Antibody mutations against a glutaredoxin-family arsenate reductase

Target, an arsenate reductase from Alphaproteobacteria: MILYGLKTCDTCRKALKALPEAVFVDVRAEGVPPEIRAAAVGRFGAALVNTRSTTWRGLDDSARSLPAETLIAEHPTVMKRPLIVAGEAMWLGWSKDIATDLEGRT

Starting antibody Fv: VH: EVQLVQSGAEVKKPGESLKISCKGSGYSFTDYAIGWVRQMPGKGLEWMGIIYLGQDVIRYSPSFQGQVTISADKSITTAYLQWSSLKASDTAMYYCARFRQNLSPEPDHWGQGTLVTVSS VL: DIVMTQTPLSSPVTLGQPASISCRSSQSLNPLPNKYLFYWLQQRPGQPPRLLIYEASKRASGVPDRFSGSGAGTDFTLKISRVEAEDVGVYYCMQKGFRTYTFGGGTKVEIK

A model of the two together, with the target as the first chain:
């Protein structure tokens, strides 16, 4: 199980406290791997991009019109966090429903 | 130097309780996890469970859930494996190993093992 | 549940000759592109297990370069380019699943 996020993200810290077995990947330092970007865009679409982020607000109109996969490749911190991956399953964010779904897995 | 030092060999009878220990030294104890591995005589390795010391989370292998108790005392940097009632089938070597948390979780250091013998 | 199947069960080898050990998982380990949660352990006679390989192909500290790991998906291999007397023992593959760890059944390497 892999958690893509930021060290400074409170939601990411909450998720990691509940998921000590998760491998943390700092997206600012390492980016989001191409296969993970493609799969996440396929499952979440536009919801994957955080248009309220400081990163998004700093982009020009050309960058904002990029496909989500390309945009996240060039500006990883625009992606909503955490993105949690286990096998082919993915979760975006952290909530009680996500925590409950993860508790039943091995 | 990182070390995991386990308690000494035990000879027990069926129905007796037992608590064995694994003392970690030379590192920040709460930054890692301690996992327990059974090796029955002449057999392979079996993962029993793990304690994540930073979060106080314990995970058991399904085969060992309800059969043993994993715990720790952070003040003396020691993890424990405990039986309330031993069986002859609990005769085995028991190893502890250190695992990283929230990074690549390789078992990078191992204790020397504790031999537990349970016989009538 | 993921099952790790090692072959062969026993590998008698002439000293100085190569050895190859295979480990197959029942499901794809769904790795990160650069972070497999797959490991090889060595257990010499009468000793605790020792980490040899982590992330499928990276040698642990102090492990000689005659040991190499490879593989992806469901199929992983440990190779010893020239078996030495001190390489006698049992080799285990290990993987990390979601919340569990799973070992292979082991492969005994011995000098014939």
């Amino acid at each position: 199980m892999i958690l893509y996020g930021l060290k400074t993200c409170d939601t990411c810290r909450k998720a990691l406290k509940a998921l000590p077995e998760a491998v943390f990947v700092d997206v600012r330092a390492e980016g989001v791997p191409p296969e993970i970007r493609a799969a996440a865009v396929g499952r979440f679409g536009a919801a994957l991009v955080n248009t309220r982020s400081t990163t998004w607000r700093g982009l020009d109109d050309s960058a904002r019109s990029l496909p989500a996969e390309t945009l996240i490749a060039e500006h990883p911190t625009v992606m909503k966090r955490p993105l949690i991956v286990a096998g082919e399953a993915m979760w975006l964010g952290w909530s009680k429903d996500i925590a409950t779904d993860l508790e039943g897995r091995t | 130097e990182v070390q995991l030092v386990q308690s000494g060999a035990e000879v027990k009878k069926p129905g007796e309780s037992l608590k064995i220990s694994c003392k970690g030294s030379g590192y920040s104890f709460t930054d890692y996890a301690i996992g327990w591995v059974r090796q029955m005589p002449g057999k392979g390795l079996e993962w029993m469970g793990i304690i994540y010391l930073g979060q106080d989370v314990i995970r058991y292998s399904p085969s060992f859930q309800g059969q043993v108790t994993i715990s720790a005392d952070k003040s003396i940097t020691t993890a424990y494996l405990q039986w309330s009632s031993l069986k002859a089938s609990d005769t085995a070597m028991y190893y502890c190993a250190r695992f990283r948390q929230n990074l690549s979780p390789e078992p990078d250091h191992w204790g020397q093992g504790t031999l537990v013998t349970v016989s009538s | 549940d993921i099952v790790m199947t090692q072959t062969p069960l026993s590998s008698p080898v002439t000293l100085g000759q190569p050895a190859s050990i295979s480990c197959r998982s029942s499901q794809s380990l769904n790795p990160l592109p650069n972070k497999y949660l797959f490991y090889w352990l060595q257990q010499r006679p009468g000793q605790p297990p020792r980490l040899l390989i982590y992330e499928a192909s990276k040698r642990a500290s102090g492990v000689p370069d005659r040991f190499s790991g490879s593989g992806a998906g469901t199929d992983f291999t440990l190779k010893i380019s020239r078996v030495e007397a001190e390489d006698v023992g049992v080799y285990y593959c290990m993987q990390k699943g979601f919340r569990t760890y799973t070992f292979g059944g082991g492969t005994k390497v011995e000098i014939k």

The site includes the target's P20–E21 loop, strands carrying I2 and V23–V25, a helix around E35, and the tail from L102 to T106. Antibody residues carry H: (heavy) or L: (light) and are numbered sequentially along each chain; unprefixed residues are the target's. Every structure and binding effect here is computed, not measured.

1. Q: L:F98 in CDR-L3 rests against M1, A86, L102, R105 and T106. Does L:F98L cost any predicted binding? A: No, predicted binding improves, and this becomes the current lead. Leucine keeps M1, R105 and T106, suggesting that a smaller hydrophobic group suffices between the target's termini.

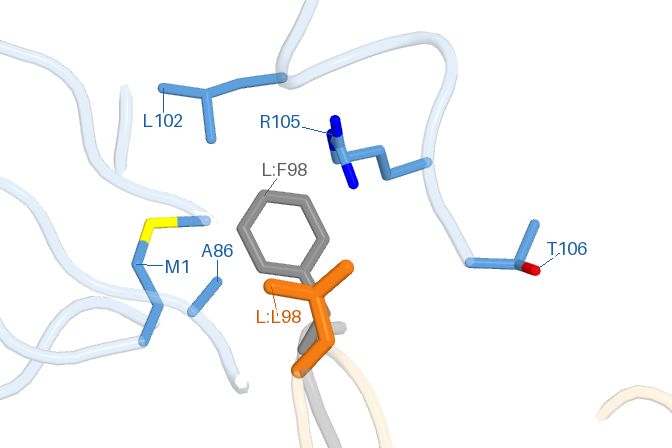
L:F98L beside M1, R105 and T106, with the old side chain gray, the new one orange and target residues blue. Each close-up shows one of several predicted models, with close polar atoms joined by dashes; a bond that most other predictions lack is treated as absent in the text.

2. Q: H:Y52 in CDR-H2 lies against P20 and E21. In CDR-H3, H:Q101 grazes P20, and H:L103 grazes V23 and F24. Which way does predicted binding move with H:Y52K, H:Q101M and H:L103M? A: Sharply downward, so the lead stays. No reliable pose emerges. Losing the ring against P20 may matter, but no mutation is isolated.

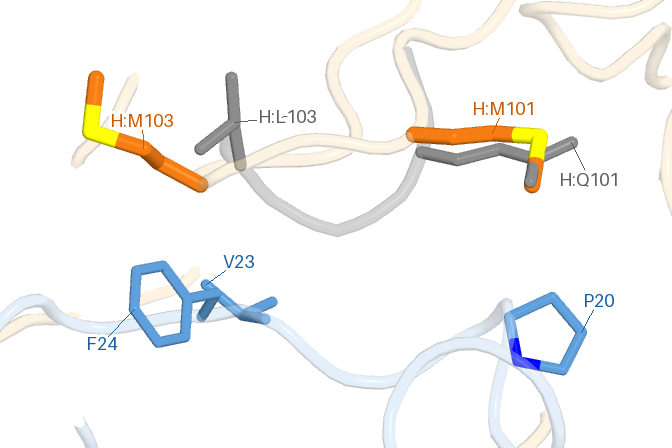
H:L103M and H:Q101M near P20, V23 and F24, overlaid on the earlier pose.

3. Q: H:Y52 contacts P20 and E21, while L:L29 in CDR-L1 has no stable target partner. Is H:Y52M with L:L29Q predicted to be beneficial, detrimental or neutral? A: Detrimental, and neither is kept. Methionine reaches the same two residues and glutamine reaches none, so their contacts do not explain the decline.

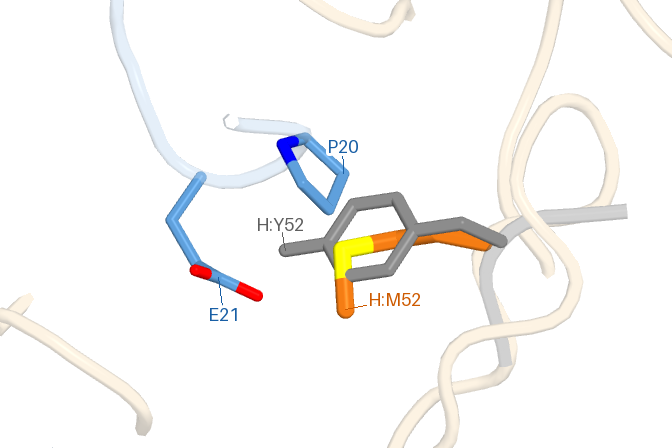
H:Y52M beside P20 and E21.

4. Q: L:Y36 in CDR-L1 touches V25 and hydrogen-bonds to E30. L:R99 in CDR-L3 forms salt bridges with E21 and E103 and hydrogen bonds to the L102 and R105 backbone. What is the binding outcome of L:Y36K with L:R99N? A: Predicted binding is impaired, and the lead stands. Lysine makes no lasting contact, and asparagine bonds only to the T106 backbone. The lost ring and the lost salt bridges could both contribute.

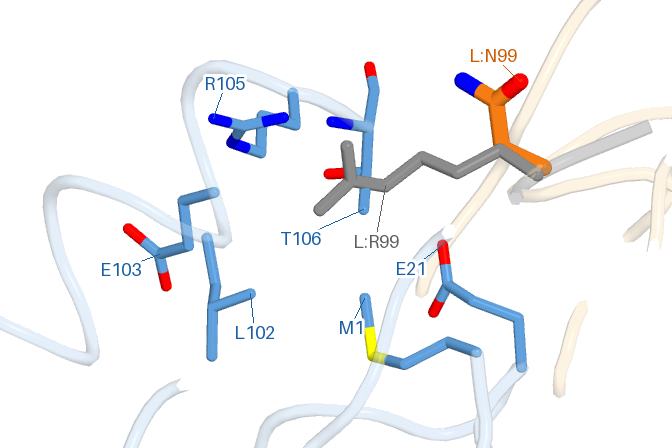
L:R99N with E21 and tail residues L102, E103, R105 and T106.

5. Q: H:Q55 in CDR-H2 meets P20, H:P105 in CDR-H3 meets V23, and L:L29 makes no regular contact. Do H:Q55M, H:P105I and L:L29F cost any predicted binding? A: Yes, a great deal, and all are dropped. The complex cannot be modelled with confidence. Removing proline might loosen CDR-H3, though any of the three could be responsible.

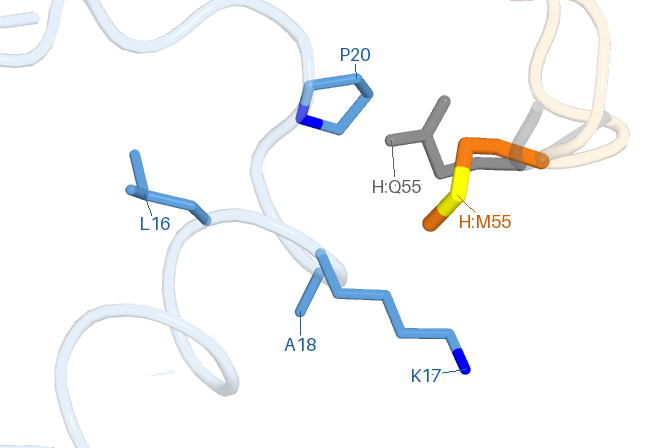
H:Q55M near K17 and P20, overlaid on the earlier pose.

6. Q: H:R59 in CDR-H2 pairs with E21 and E103, H:E106 in CDR-H3 has no stable target partner, and L:L32 in CDR-L1 only brushes Y4 and P33. Where does predicted binding go with H:R59K, H:E106K and L:L32Y? A: Upward, and all three enter the current lead. The pose shifts, and L:Y32 settles against E35, I36, A39, V85 and M90. H:K59 touches E21 and T106 without salt bridges, while H:K106 remains unengaged. Covering that largely hydrophobic patch with tyrosine is a plausible cause, but it is not tested alone.

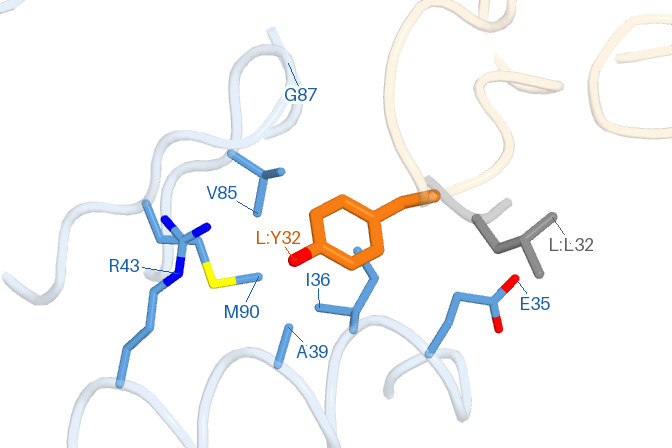
L:L32Y among E35, I36, A39, V85 and M90.

7. Q: H:N102 in CDR-H3 touches L16 and hydrogen-bonds to the backbone of L19, A22 and F24. In CDR-L1, L:N30 meets G87 and L:Y32 covers the I36 patch. Which label fits H:N102M, L:N30Y and L:Y32W together: beneficial, detrimental or neutral? A: Strongly detrimental in the prediction, so none is kept. In a shifted pose, methionine retains only L16, L:Y30 meets E35, and tryptophan leaves the patch. Lost hydrogen bonds and lost packing probably both count.

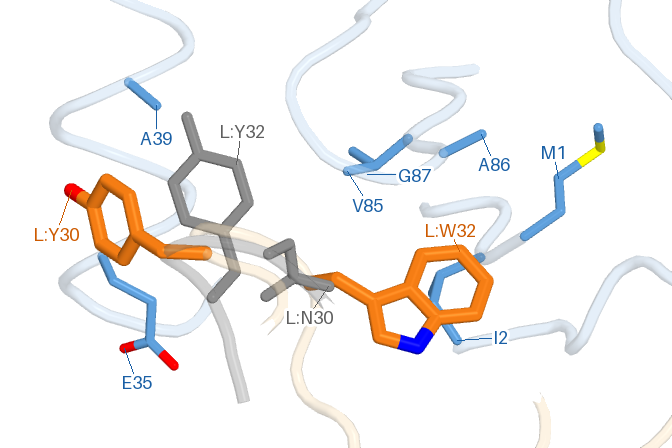
L:Y32W and L:N30Y with E35, A39, V85 and G87.

8. Q: L:Y32 covers the I36 patch, and neighbouring L:P33 touches E35. How would you characterise binding after L:Y32L with L:P33L? A: It is predicted to be greatly impaired, and the lead stays. There is no trustworthy pose to inspect. Removing both a broad ring and a rigid proline may leave CDR-L1 poorly fitted.

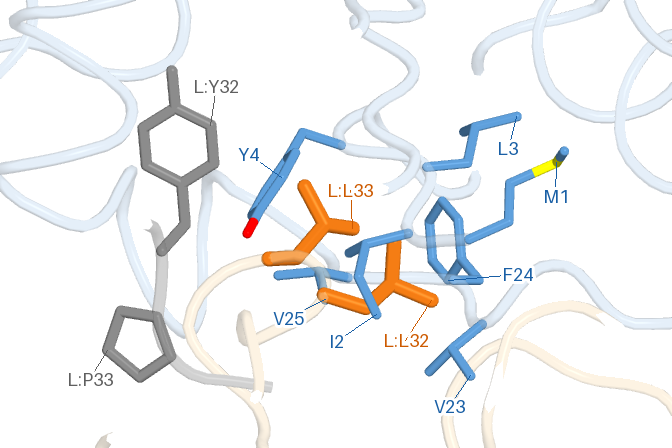
L:Y32L and L:P33L with I2, Y4 and V23–V25, overlaid on the earlier pose.

9. Q: H:Q55 touches P20 and hydrogen-bonds to the K17 backbone, while H:K59 lies against E21 and T106. Do H:Q55K and H:K59R cost any predicted binding? A: No, predicted binding rises, and both join the current lead. H:K55 only skims K17, but the restored arginine again bridges E21 and E103. Its broad guanidinium group probably spans the two acids better than lysine can, although this step does not separate the mutations.

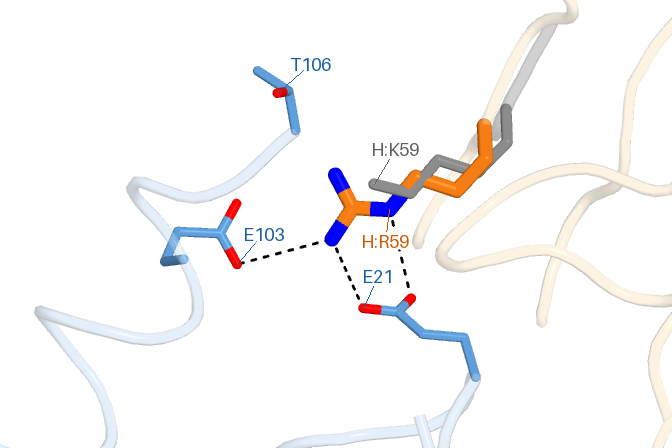
H:K59R with E21, E103 and T106.

10. Q: H:N102 touches L16 and bonds to the backbone of L19, P20, A22 and F24. L:K96 in CDR-L3 bonds to the E21 backbone and touches V23. Which direction does predicted binding take with H:N102Y and L:K96M? A: Steeply downward, so both are discarded. The pose is uncertain, but tyrosine may be too bulky here, and methionine cannot donate lysine's hydrogen bond.

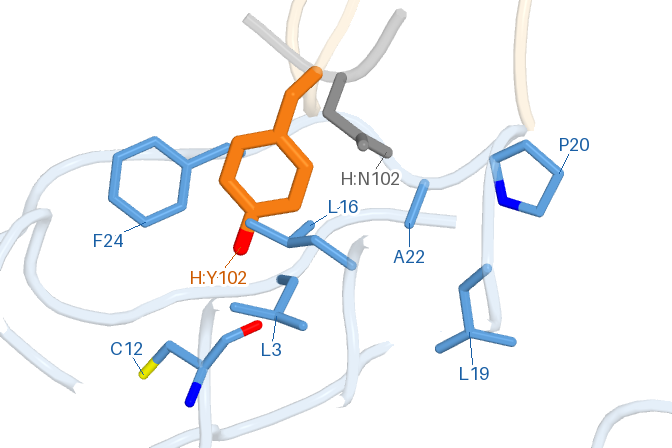
H:N102Y near L16, L19, P20, A22 and F24, overlaid on the earlier pose.

11. Q: L:R99 pairs with E21 and bonds to the backbone of L102, E103 and R105. Is L:R99P beneficial, detrimental or neutral for predicted binding? A: Detrimental, and arginine stays. Proline merely grazes E21. Having neither charge nor hydrogen-bond donors, it presumably cannot hold the loop and tail as arginine does.

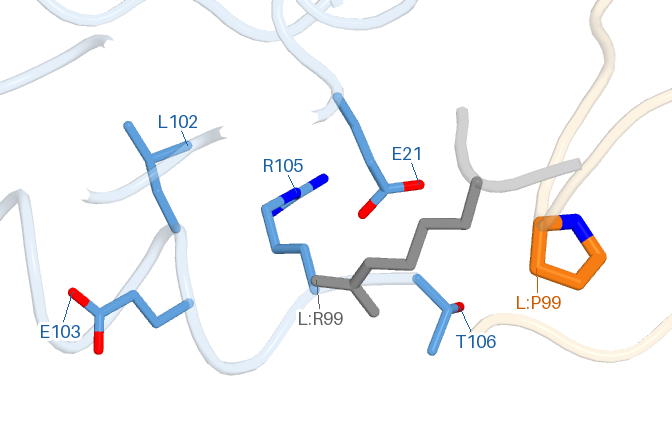
L:R99P with E21, L102, E103 and R105.

12. Q: L:N34 in CDR-L1 has no lasting target contact, while L:Y36 now rests on I2 and V25. What becomes of binding with L:N34Q and L:Y36L? A: Computed binding is severely impaired, and the lead stands. Glutamine reaches P33, but leucine loses the strand contacts, and L:Y32 lets go of A39 and E88. The ring at L:36 may help seat the whole loop, though L:N34Q could also disturb it.

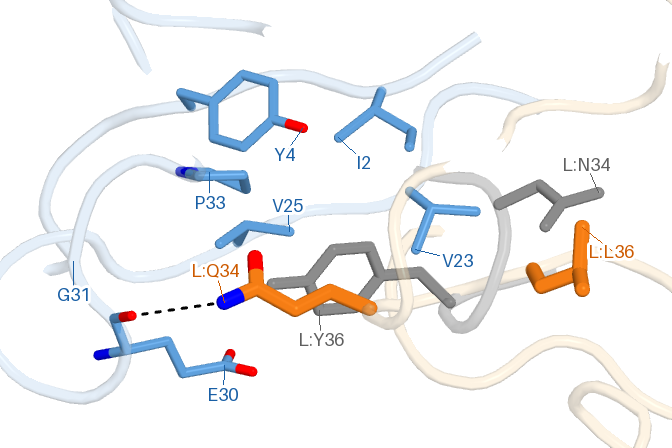
L:Y36L and L:N34Q with I2, V25 and P33.

13. Q: H:N102 still touches L16 and bonds to the L19, P20, A22 and F24 backbone. Does H:N102W alone cost any predicted binding? A: Yes, the predicted loss is large, so asparagine stays. Tryptophan bonds to the backbone of L16, L19 and F24 but no longer to P20 or A22, and CDR-L1 loses contact with A39 and E88. Its bulk likely disturbs the fit beyond its own site.

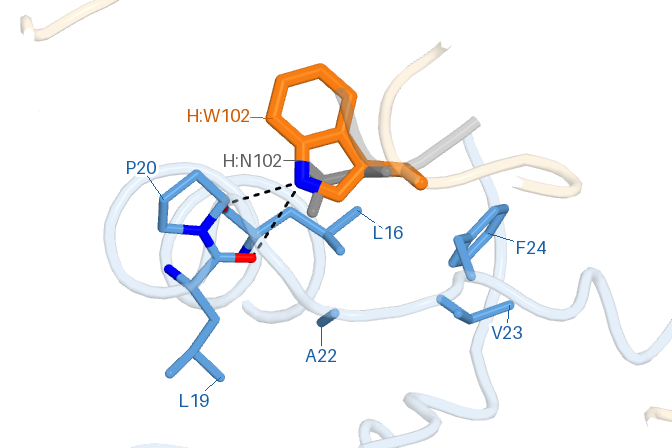
H:N102W among L16, L19, P20, A22 and F24.

14. Q: L:Y36 lies across I2 and V25. Which way does predicted binding move with L:Y36H? A: Downward, and tyrosine is retained. Histidine holds neither contact, perhaps because its smaller, more polar ring covers these hydrophobic residues poorly.

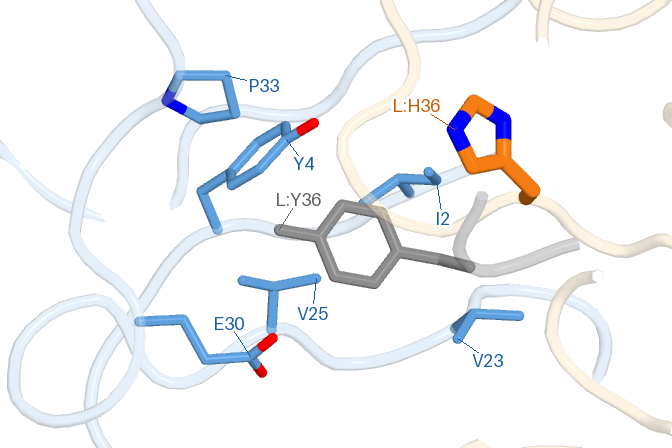
L:Y36H with I2, V25 and E30.

15. Q: H:R59 bridges E21 and E103, and L:Y36 contacts I2 and V25. Is H:R59E with L:Y36F beneficial, detrimental or neutral? A: Highly detrimental to predicted binding, so the lead is unchanged. No dependable pose is found. Repulsion between the new glutamate and the target's acids is a likely cause, and the effect of removing the tyrosine hydroxyl remains unknown.

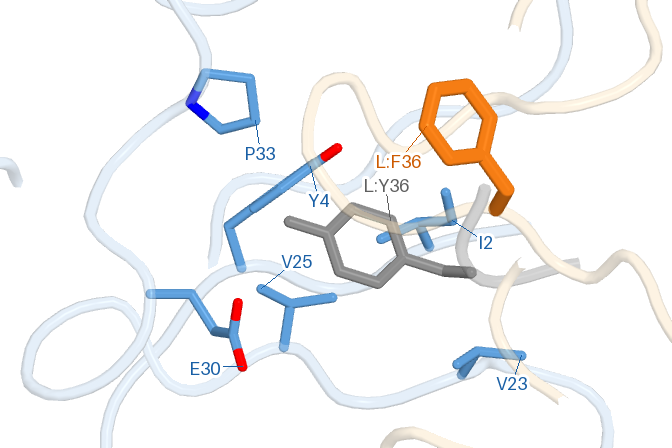
L:Y36F near I2, V25 and E30, overlaid on the earlier pose.

The best design overall comes from step 9: VH: EVQLVQSGAEVKKPGESLKISCKGSGYSFTDYAIGWVRQMPGKGLEWMGIIYLGKDVIRYSPSFQGQVTISADKSITTAYLQWSSLKASDTAMYYCARFRQNLSPKPDHWGQGTLVTVSS VL: DIVMTQTPLSSPVTLGQPASISCRSSQSLNPYPNKYLFYWLQQRPGQPPRLLIYEASKRASGVPDRFSGSGAGTDFTLKISRVEAEDVGVYYCMQKGLRTYTFGGGTKVEIK

It carries H:Q55K, H:E106K, L:L32Y and L:F98L. Its interface is confidently modelled, and it is predicted to bind far better than the start.

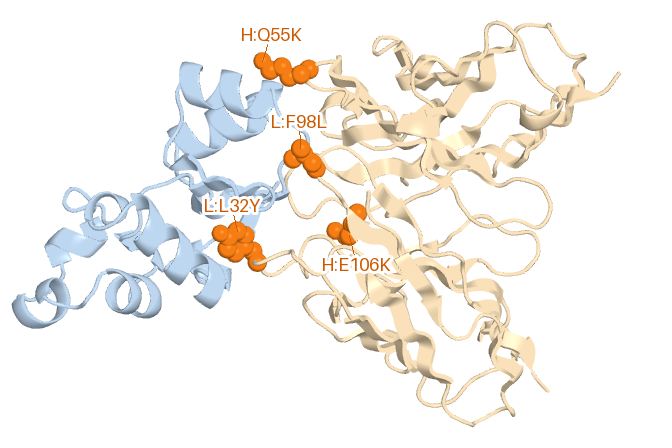
The final complex, with the target pale blue, the antibody pale orange and side chains that differ from the start as orange spheres.

The predictions favor arginines at H:59 and L:99, facing E21, E103 and the tail backbone, and a compact asparagine at H:102 to hydrogen-bond along the L19–A22 loop. They favor tyrosine at L:36 over I2 and V25, and leucine rather than phenylalanine at L:98. Tyrosines at L:32 on the I36 patch and H:52 against P20 also appear useful, though that evidence, like that for H:59, comes from combined mutations. The predictions argue against bulk at H:102, an acid at H:59, an uncharged residue at L:99, and smaller or non-aromatic side chains at L:36.